# Substitutions in a nanobody against a BrnT family toxin

The target was a bacterial BrnT family toxin.

Target sequence: MEFEWDKKKAKINEKKHRVSFHEAGTVFGDPLALTFNDPDNSINEFRLITFGLSRLGKKLIVSHTMRGEKTRIISARLMTKYEVKIYEEN

Starting nanobody, numbered sequentially along the chain: QVQLQESGGGLVQAGGSLRLTCALSERTRGSIYLGWFRQPPGKEREFVASLNLLDGSTHYTDSVKGRFTISRDNAENTLYLQMNSLKTEDTAVYYCAAEKPRRAGSGEPEYYWGQGTQVTVSS

Folding the sequences together gives this model.
């Protein structure tokens, strides 16, 4: 799987949330990862959210979209307690 | 047993208002996106509105923007669709939906669906 992102957004996200987009990409290697998508199909760009465990063992929520064959990472942060329940109970 | 239950449909004059209600079950508690869809006569089910439970953001199909509002009761597992300035083109069976959790890369999104409520807008 190939990733892309805006480098300025990645640095802002890392300062704010202490999560690099490189680490966020490792979430897509989690065999238990859960993906949700906005049912709004009236737009040209799908909005997706993936819950998963990073390679460093952090429980992350990653906002992303598809750009051709690539996954574009938009934001990433630690799961809240409520979000951890969603991930662990599914 | 019914996981989602819609109510509030009926016959209304064009220009009128209706409020649809969807009772959510415990089986939908893992959902992130909730939505309303509709099926007009002789057509396929189409998207109307969505609500992201994590950040509260909403999206609407263009034909209902400014007229319809999706919302959720914070205390209860209840979803609403406020429908104002109704047009004959809004005539449809309306369904509430809750997105099912799915594994990353596992294909198409799946939803829990209600049985639907009929909305008929007369001229």
């Amino acid at each position: 799987m190939e990733f892309e992102w805006d480098k300025k957004k990645a640095k802002i996200n890392e300062k704010k949330h202490r999560v690099s987009f490189h680490e966020a990409g490792t979430v897509f290697g989690d065999p238990l990862a859960l993906t949700f998508n906005d049912p709004d199909n009236s737009i040209n760009e799908f909005r997706l959210i993936t819950f998963g465990l990073s390679r460093l063992g952090k429980k992350l929520i990653v906002s992303h979209t598809m750009r051709g064959e690539k996954t574009r990472i938009i934001s990433a942060r630690l799961m809240t307690k409520y979000e951890v329940k969603i991930y662990e109970e599914n | 047993q019914v996981q989602l239950q819609e109510s509030g449909g009926g016959l209304v004059q064009a220009g009128g208002s209706l409020r649809l209600t969807c009772a959510l079950s415990e089986r939908t508690r893992g959902s992130i996106y909730l939505g309303w869809f509709r099926q007009p006569p002789g057509k396929e089910r189409e998207f109307v509105a969505s609500l992201n439970l994590l950040d509260g953001s909403t999206h609407y199909t263009d034909s209902v923007k400014g007229r319809f509002t999706i919302s959720r009761d914070n205390a209860e597992n209840t979803l609403y669709l406020q429908m104002n300035s109704l047009k004959t083109e809004d005539t449809a069976v309306y369904y509430c939906a809750a997105e099912k959790p799915r594994r990353a890369g596992s294909g198409e999104p799946e939803y829990y669906w209600g049985q639907g409520t009929q909305v008929t807008v007369s001229s």

All structures and binding changes described here came from computational modelling rather than measurement.

## A104F

A104F was predicted to make the nanobody bind more tightly, and it became the baseline. The alanine, in CDR3, had packed against target A33 and shared a backbone hydrogen bond with it. Phenylalanine kept both interactions and also reached target M1, F28 and T35, suggesting that it covered a largely hydrophobic patch beyond the reach of a methyl group.

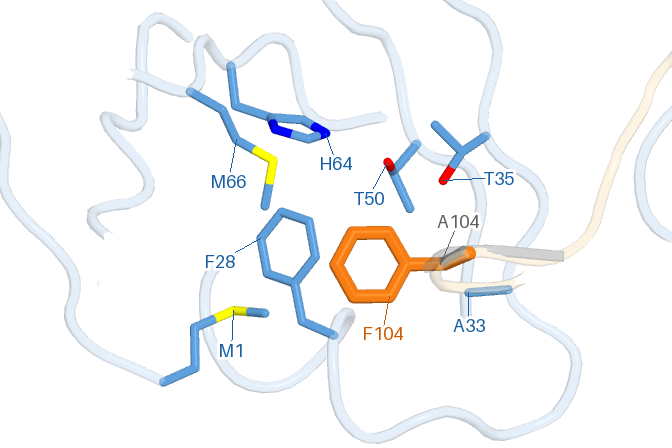
A104F near target M1, F28, A33 and T35, with the old side chain gray, the new one orange and target residues blue. Throughout, dashed lines are the polar contacts of just the one model drawn; a bond that most other predictions lack is treated as absent in the text.

## S50G/H59R

The S50G/H59R mutant was computed to bind less tightly than the baseline. Both original CDR2 residues had hydrogen-bonded to target D38, with serine also resting on target P39 and histidine on D40 and R47. Glycine made no lasting contact, and arginine only packed against target I43. Losing both bonds to D38 probably hurt, and the added positive charge found no acidic partner.

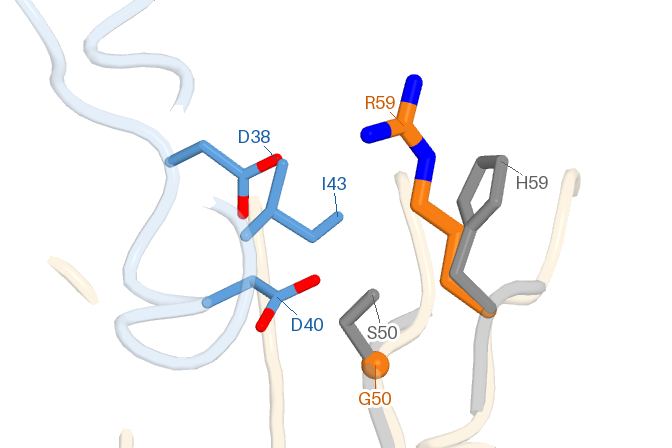
S50G/H59R near target D38, D40 and I43, with the old binder superimposed on the new pose.

## G30R/P109Q

With G30R/P109Q, predicted binding strength seemed level with the baseline, so neither substitution was kept. In CDR1, glycine had only grazed target F36 and I86, whereas arginine formed a salt bridge and a backbone-directed hydrogen bond with target E89. In CDR3, glutamine preserved proline's packing on target N37 and added a hydrogen bond to its backbone. Lost packing by binder H59 and E99 may have offset these additions.

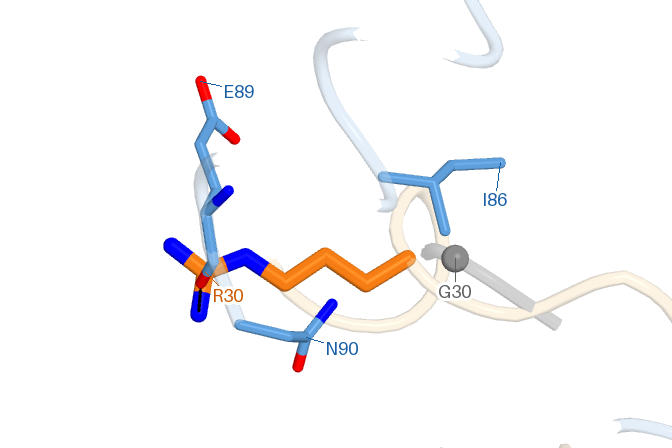
G30R beside target I86, E89 and N90.

## G30R/L54I/E99D

G30R/L54I/E99D tightened binding in the model, and this mutant became the baseline. Binder R30 again reached target E89, packing against it and hydrogen-bonding to its backbone. In CDR2, isoleucine traded leucine's contact with target F51 for I49 and I61 while staying against E83. The shorter acid at CDR3 position 99 stopped packing on target N37 but kept the bond to its backbone and the contact with F36. The gain could not be assigned to any one substitution.

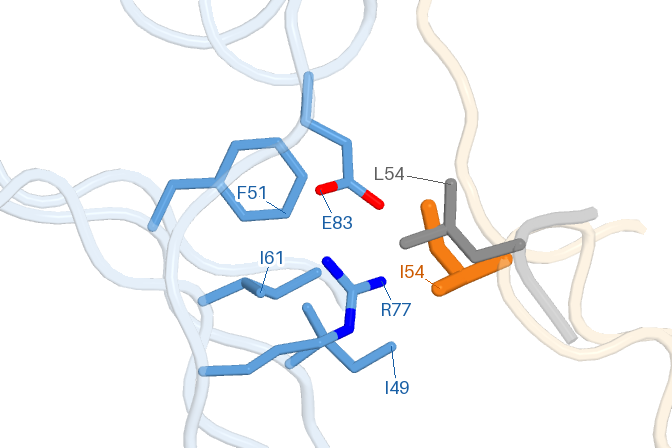
L54I among target I49, F51, I61, R77 and E83.

## I54Y

The I54Y mutant was predicted to bind far less tightly than the baseline. Tyrosine retained target I49 and I61, left E83, extended to S63 and R77, and hydrogen-bonded to S75. Meanwhile, binder R30 lost its hold on target E89. A long, rigid ring may have been too much for this site, disturbing the neighboring loop despite making new contacts of its own.

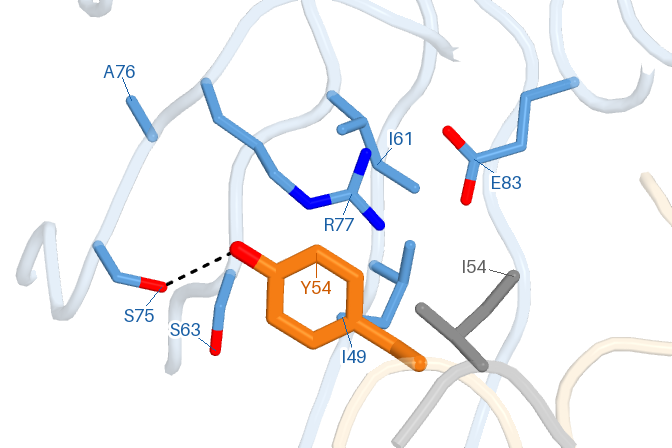
I54Y near target I49, I61, S63, S75, R77 and E83.

## P109V/Y111Q

Computed binding strength for P109V/Y111Q fell far below the baseline. Valine packed on target N37 as proline had, but glutamine at CDR3 position 111 gave up tyrosine's contact with target P39. Binder framework residue F37 also came away from P39. Aromatic rings pack well against proline, so weaker coverage there was a plausible cause, though valine could also have altered the loop's shape.

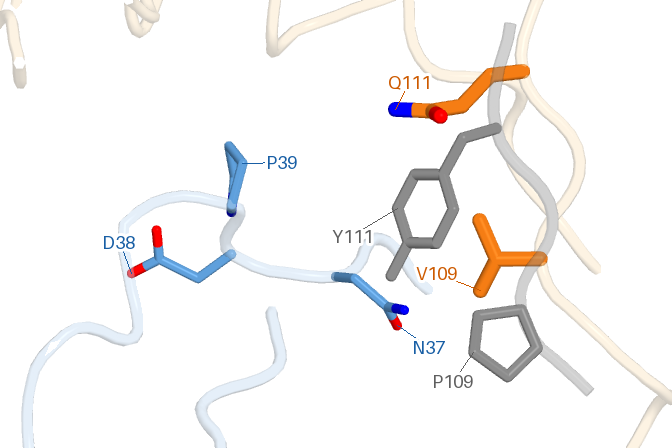
P109V/Y111Q beside target N37, D38 and P39.

## R30S/F104P

R30S/F104P was predicted to loosen binding greatly, and the model could not place the mutant reliably. The substitutions removed the arginine that had engaged target E89 and the ring that had covered target M1 and F28. Proline also lacks an amide hydrogen and restricts the backbone, which might have upset the pairing with target A33. Without a dependable structure, these explanations remained conjecture.

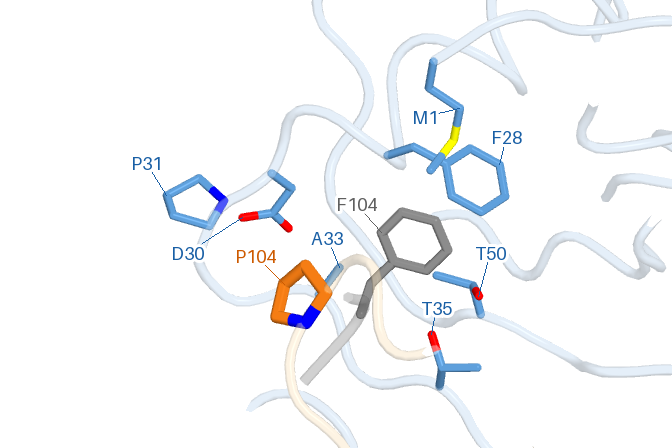
F104P near target M1, F28, A33 and T35.

## R29K/Y33D

The R29K/Y33D mutant was expected to bind about as tightly as the baseline and was not retained. Both positions lie in CDR1. Lysine exchanged arginine's backbone hydrogen bond with target Y82 for a salt bridge to E89 and a bond to the N90 backbone. Aspartate kept only target P39 from tyrosine's broad footprint on F36 through P39 and I49.

The pose shifted, taking binder F37 and F47 off target P39 while binder R30 gained target L34, I86 and Y87. That rearrangement may have compensated for the missing ring.

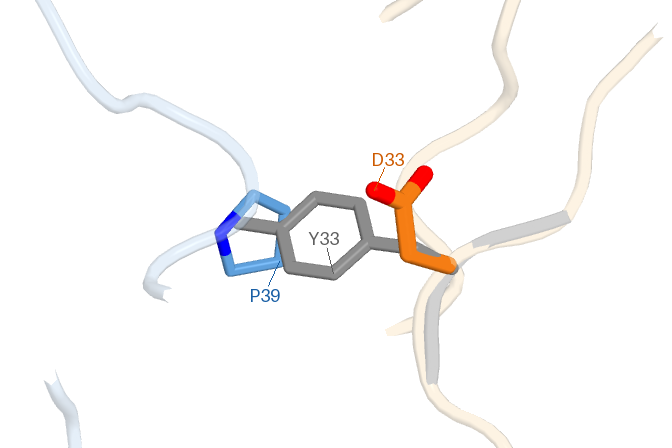
Y33D beside target P39, with the old binder superimposed on the new pose.

## R29F/F104Y

Predicted binding strength for R29F/F104Y was far lower than for the baseline, and no trustworthy pose emerged. Binder R29 had hydrogen-bonded to target Y82, and binder F104 had lain against target M1 and F28. Removing a positive charge near the target's acidic C-terminus could have been costly, as could placing a hydroxyl in a hydrophobic patch, but the two could not be separated.

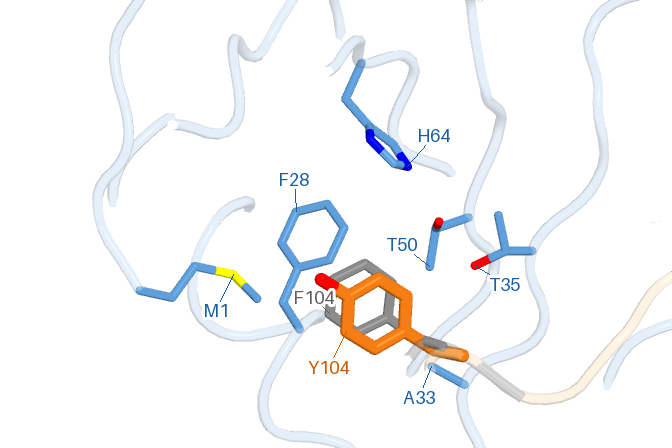
F104Y near target M1, F28, A33, T35 and H64.

## R102Q/R103S

R102Q/R103S made the modelled binding much looser. In CDR3, glutamine preserved the backbone pairing with target T35 but lost arginine's packing there and its hydrogen bond to N37. Serine merely brushed target A33, where R103 had packed on target L32 and bonded to the backbones of L32 and N90. The pose shifted, and binder Y33 left target F36 and N37. Backbone pairing alone apparently could not replace the long side chains.

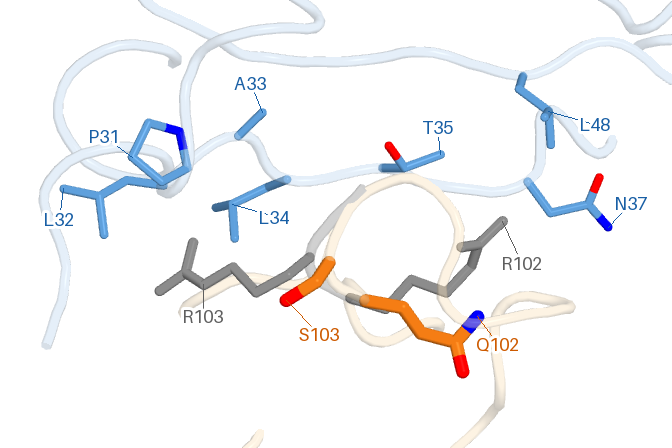
R102Q/R103S along target L32, A33, L34, T35 and N37.

## Y33F/S106G

The Y33F/S106G mutant was predicted to bind more tightly than the baseline and replaced it. Phenylalanine covered the same target residues as tyrosine, F36 through P39 and I49, and neither residue at CDR3 position 106 touched the target consistently. Binder R29 and P101 lost their respective contacts with target Y82 and L34. The contacts did not explain the gain, although easier burial without the hydroxyl or a more accommodating loop might have contributed.

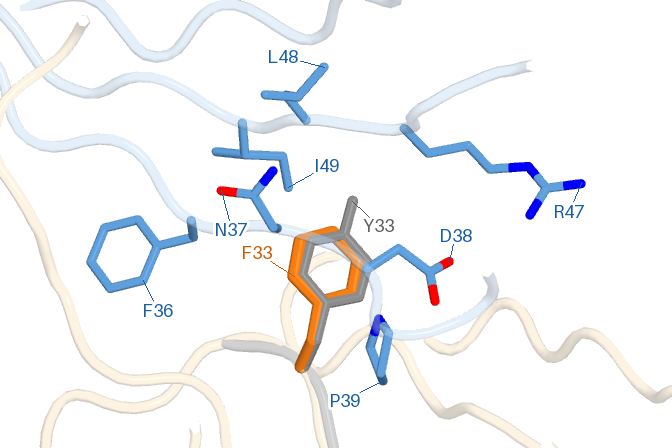
Y33F against target F36, N37, D38, P39 and I49.

## D55G/P109Q

For D55G/P109Q, computed binding strength was higher than for the baseline, and both substitutions were carried forward. Neither aspartate nor glycine at CDR2 position 55 made a persistent contact. Glutamine kept proline's packing on target N37 and added a hydrogen bond to its backbone.

The pose shifted: binder F33 left target F36, N37 and D38, binder R29 reached the target E88 backbone, and binder R30 gained target L34 and the Y87 backbone. P109Q had brought no net gain alongside G30R earlier, so glycine's flexibility, the removed charge or the intervening substitutions may have mattered.

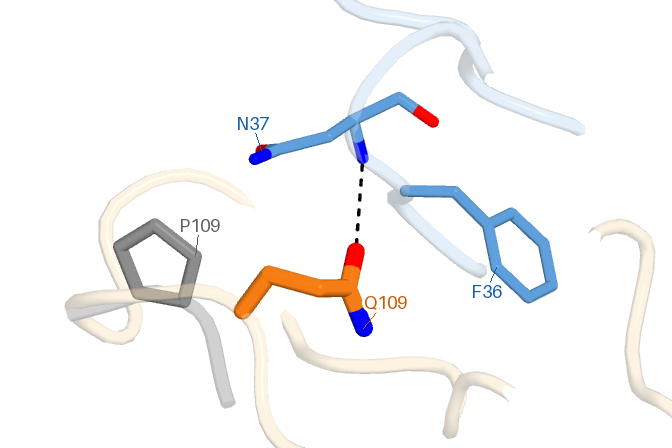
P109Q beside target F36 and N37.

## R30S/I32L/I54F

R30S/I32L/I54F was predicted to weaken binding sharply. Serine offered a hydrogen bond to target N90 in place of arginine's salt bridge to E89, packing on L34 and bonds to the I86 and Y87 backbones. Leucine at CDR1 position 32 kept isoleucine's contacts with target F36, P39 and F51. Phenylalanine at 54 exchanged target F51 for I61, and neighboring binder L53 left target Y82. The missing arginine and the bulkier residue at 54 were the likelier culprits.

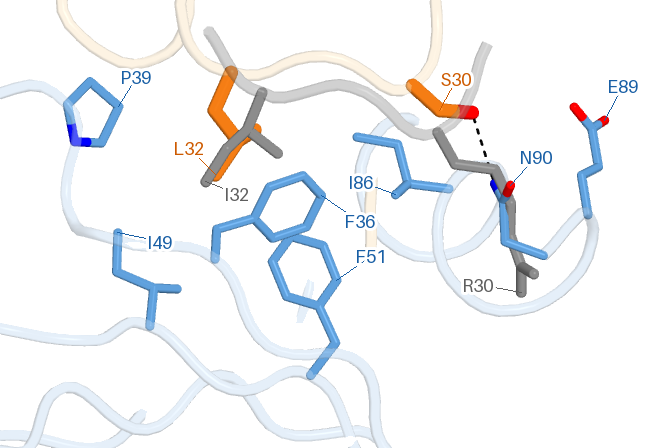
R30S/I32L near target F36, P39, F51, E89 and N90.

## P101V/F104K/Q109E

The P101V/F104K/Q109E mutant bound far less tightly than the baseline in the model. Of these CDR3 substitutions, only valine maintained its predecessor's contacts, on target L34 and F36. Lysine abandoned the patch of target M1, F28, H64, M66 and T71 that phenylalanine now occupied, and glutamate let go of N37. Charge probably suited neither site: lysine is costly to bury, and glutamate lacks the side-chain donor needed to bond to a backbone carbonyl.

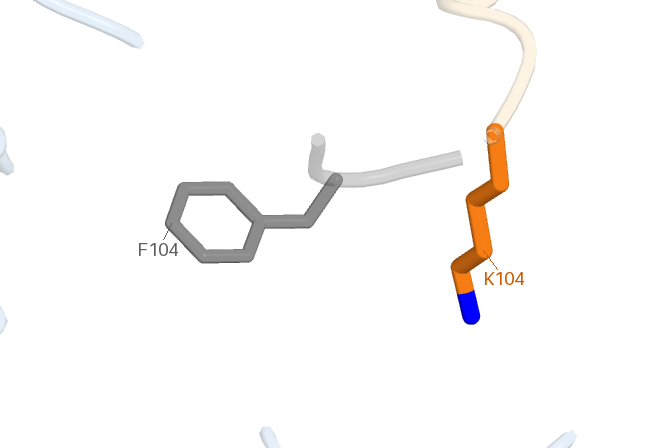
F104K with the old binder superimposed on the new pose and no target residue near enough to draw.

## N52F/I54F/Q109N

Expected binding strength for N52F/I54F/Q109N was far below the baseline, and the pose was too uncertain to interpret. In CDR2, asparagine had packed on target P39 and hydrogen-bonded to D40, while isoleucine had rested against target F51 and E83. Two rings could have crowded this loop, and the one at 52 could not supply that bond. The shorter amide at 109 might also have fallen short of target N37.

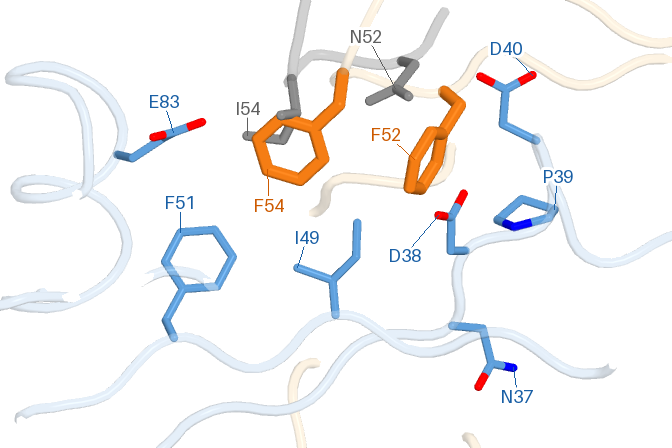
N52F/I54F near target P39, D40, F51 and E83.

## F33M/I54S

F33M/I54S was predicted to bind more loosely than the baseline. Methionine packed on target P39 just as phenylalanine had. Serine hydrogen-bonded to target E83 and touched Y82 but lost isoleucine's contact with F51, while binder R29 lost its bond to the target E88 backbone. The new polar interaction may have been poor compensation for hydrophobic packing, though methionine could have shared the blame.

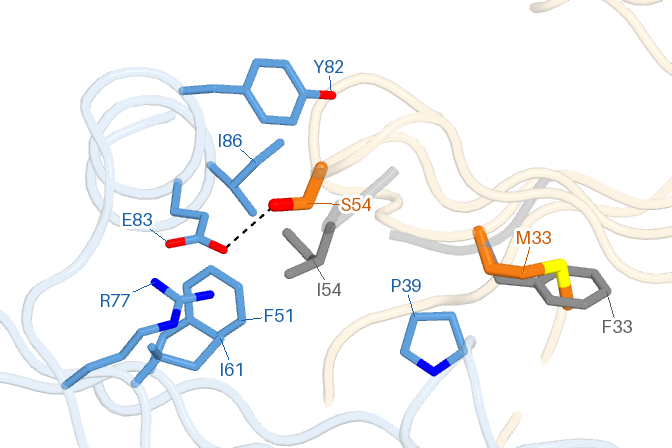
F33M/I54S near target P39, F51, Y82 and E83.

## F104I

The F104I mutant was computed to bind about as tightly as the baseline, which kept its phenylalanine. Isoleucine retained target F28 and exchanged M1, H64, M66 and T71 for A33 and T50. Binder R103 gained hydrogen bonds to the target L32 and A33 backbones, while binder R30 stopped packing on target E89. This site therefore seemed to need hydrophobic bulk more than an aromatic ring.

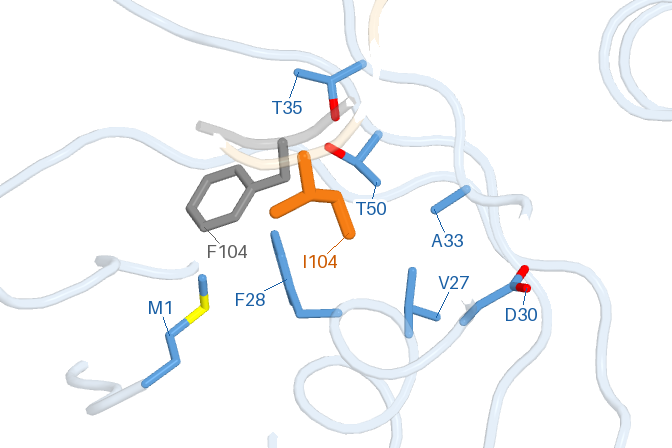
F104I near target M1, F28, A33 and T50.

## F33Y/Q109S

With F33Y/Q109S, predicted binding strength dropped far below the baseline. Tyrosine still packed on target P39. Serine hydrogen-bonded to target N37 but lost glutamine's packing and its bond to that residue's backbone. Binder I32 also came off target P39 and F51, so the damage may have spread to the hydrophobic contacts of CDR1. Either substitution could have been responsible.

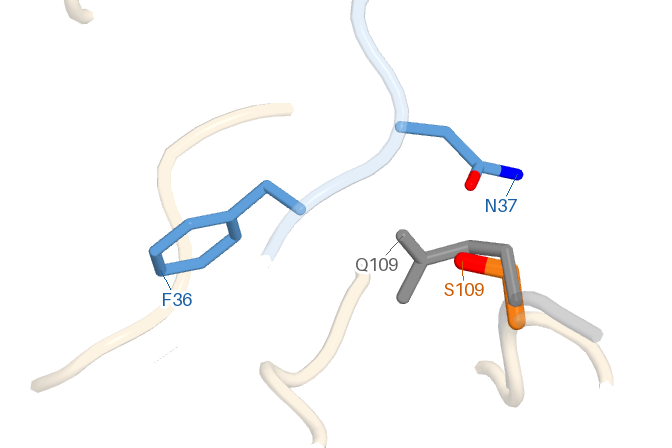
Q109S beside target F36 and N37.

## The design carrying G30R/Y33F/L54I/D55G/E99D/A104F/S106G/P109Q

The best design overall was the baseline established by D55G/P109Q. It had a confidently modelled interface and was predicted to bind far more tightly than the starting nanobody.

Final sequence: QVQLQESGGGLVQAGGSLRLTCALSERTRRSIFLGWFRQPPGKEREFVASLNLIGGSTHYTDSVKGRFTISRDNAENTLYLQMNSLKTEDTAVYYCAADKPRRFGGGEQEYYWGQGTQVTVSS

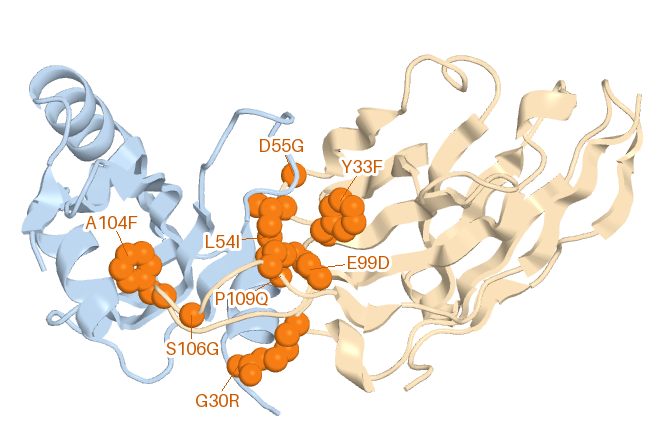
The final complex, with the target pale blue, the binder pale orange and side chains differing from the start shown as orange spheres.

## What the predictions favored

The predictions favored a sizeable hydrophobic side chain at binder position 104, against target F28 and its neighbors, with phenylalanine and isoleucine performing similarly. At binder position 54, beside target F51 and E83, they favored a medium-sized aliphatic residue. These were the two positions tested with single substitutions, so other preferences were less certain.

Binder I32, F33 and P101 supplied nonpolar packing across target L34, F36, P39 and F51, although position 33 tolerated aspartate in one shifted pose. Long, basic side chains at binder positions 29 and 30 suited the target's C-terminal stretch, particularly E89 and nearby backbone carbonyls. In CDR3, the predictions favored keeping R102, paired with target T35, together with its neighbor R103, and glutamine at 109 against target N37. Polar CDR2 residues, finally N52 and S57, provided hydrogen bonds to target D40.

The predictions argued against tyrosine at binder position 54 and, from combined substitutions only, against phenylalanine or serine there, proline, lysine or tyrosine at 104, serine at 30, and replacing Q109 with a shorter or acidic residue. Extra hydrogen bonds alone were a poor guide, since several mutants gained one while losing predicted affinity.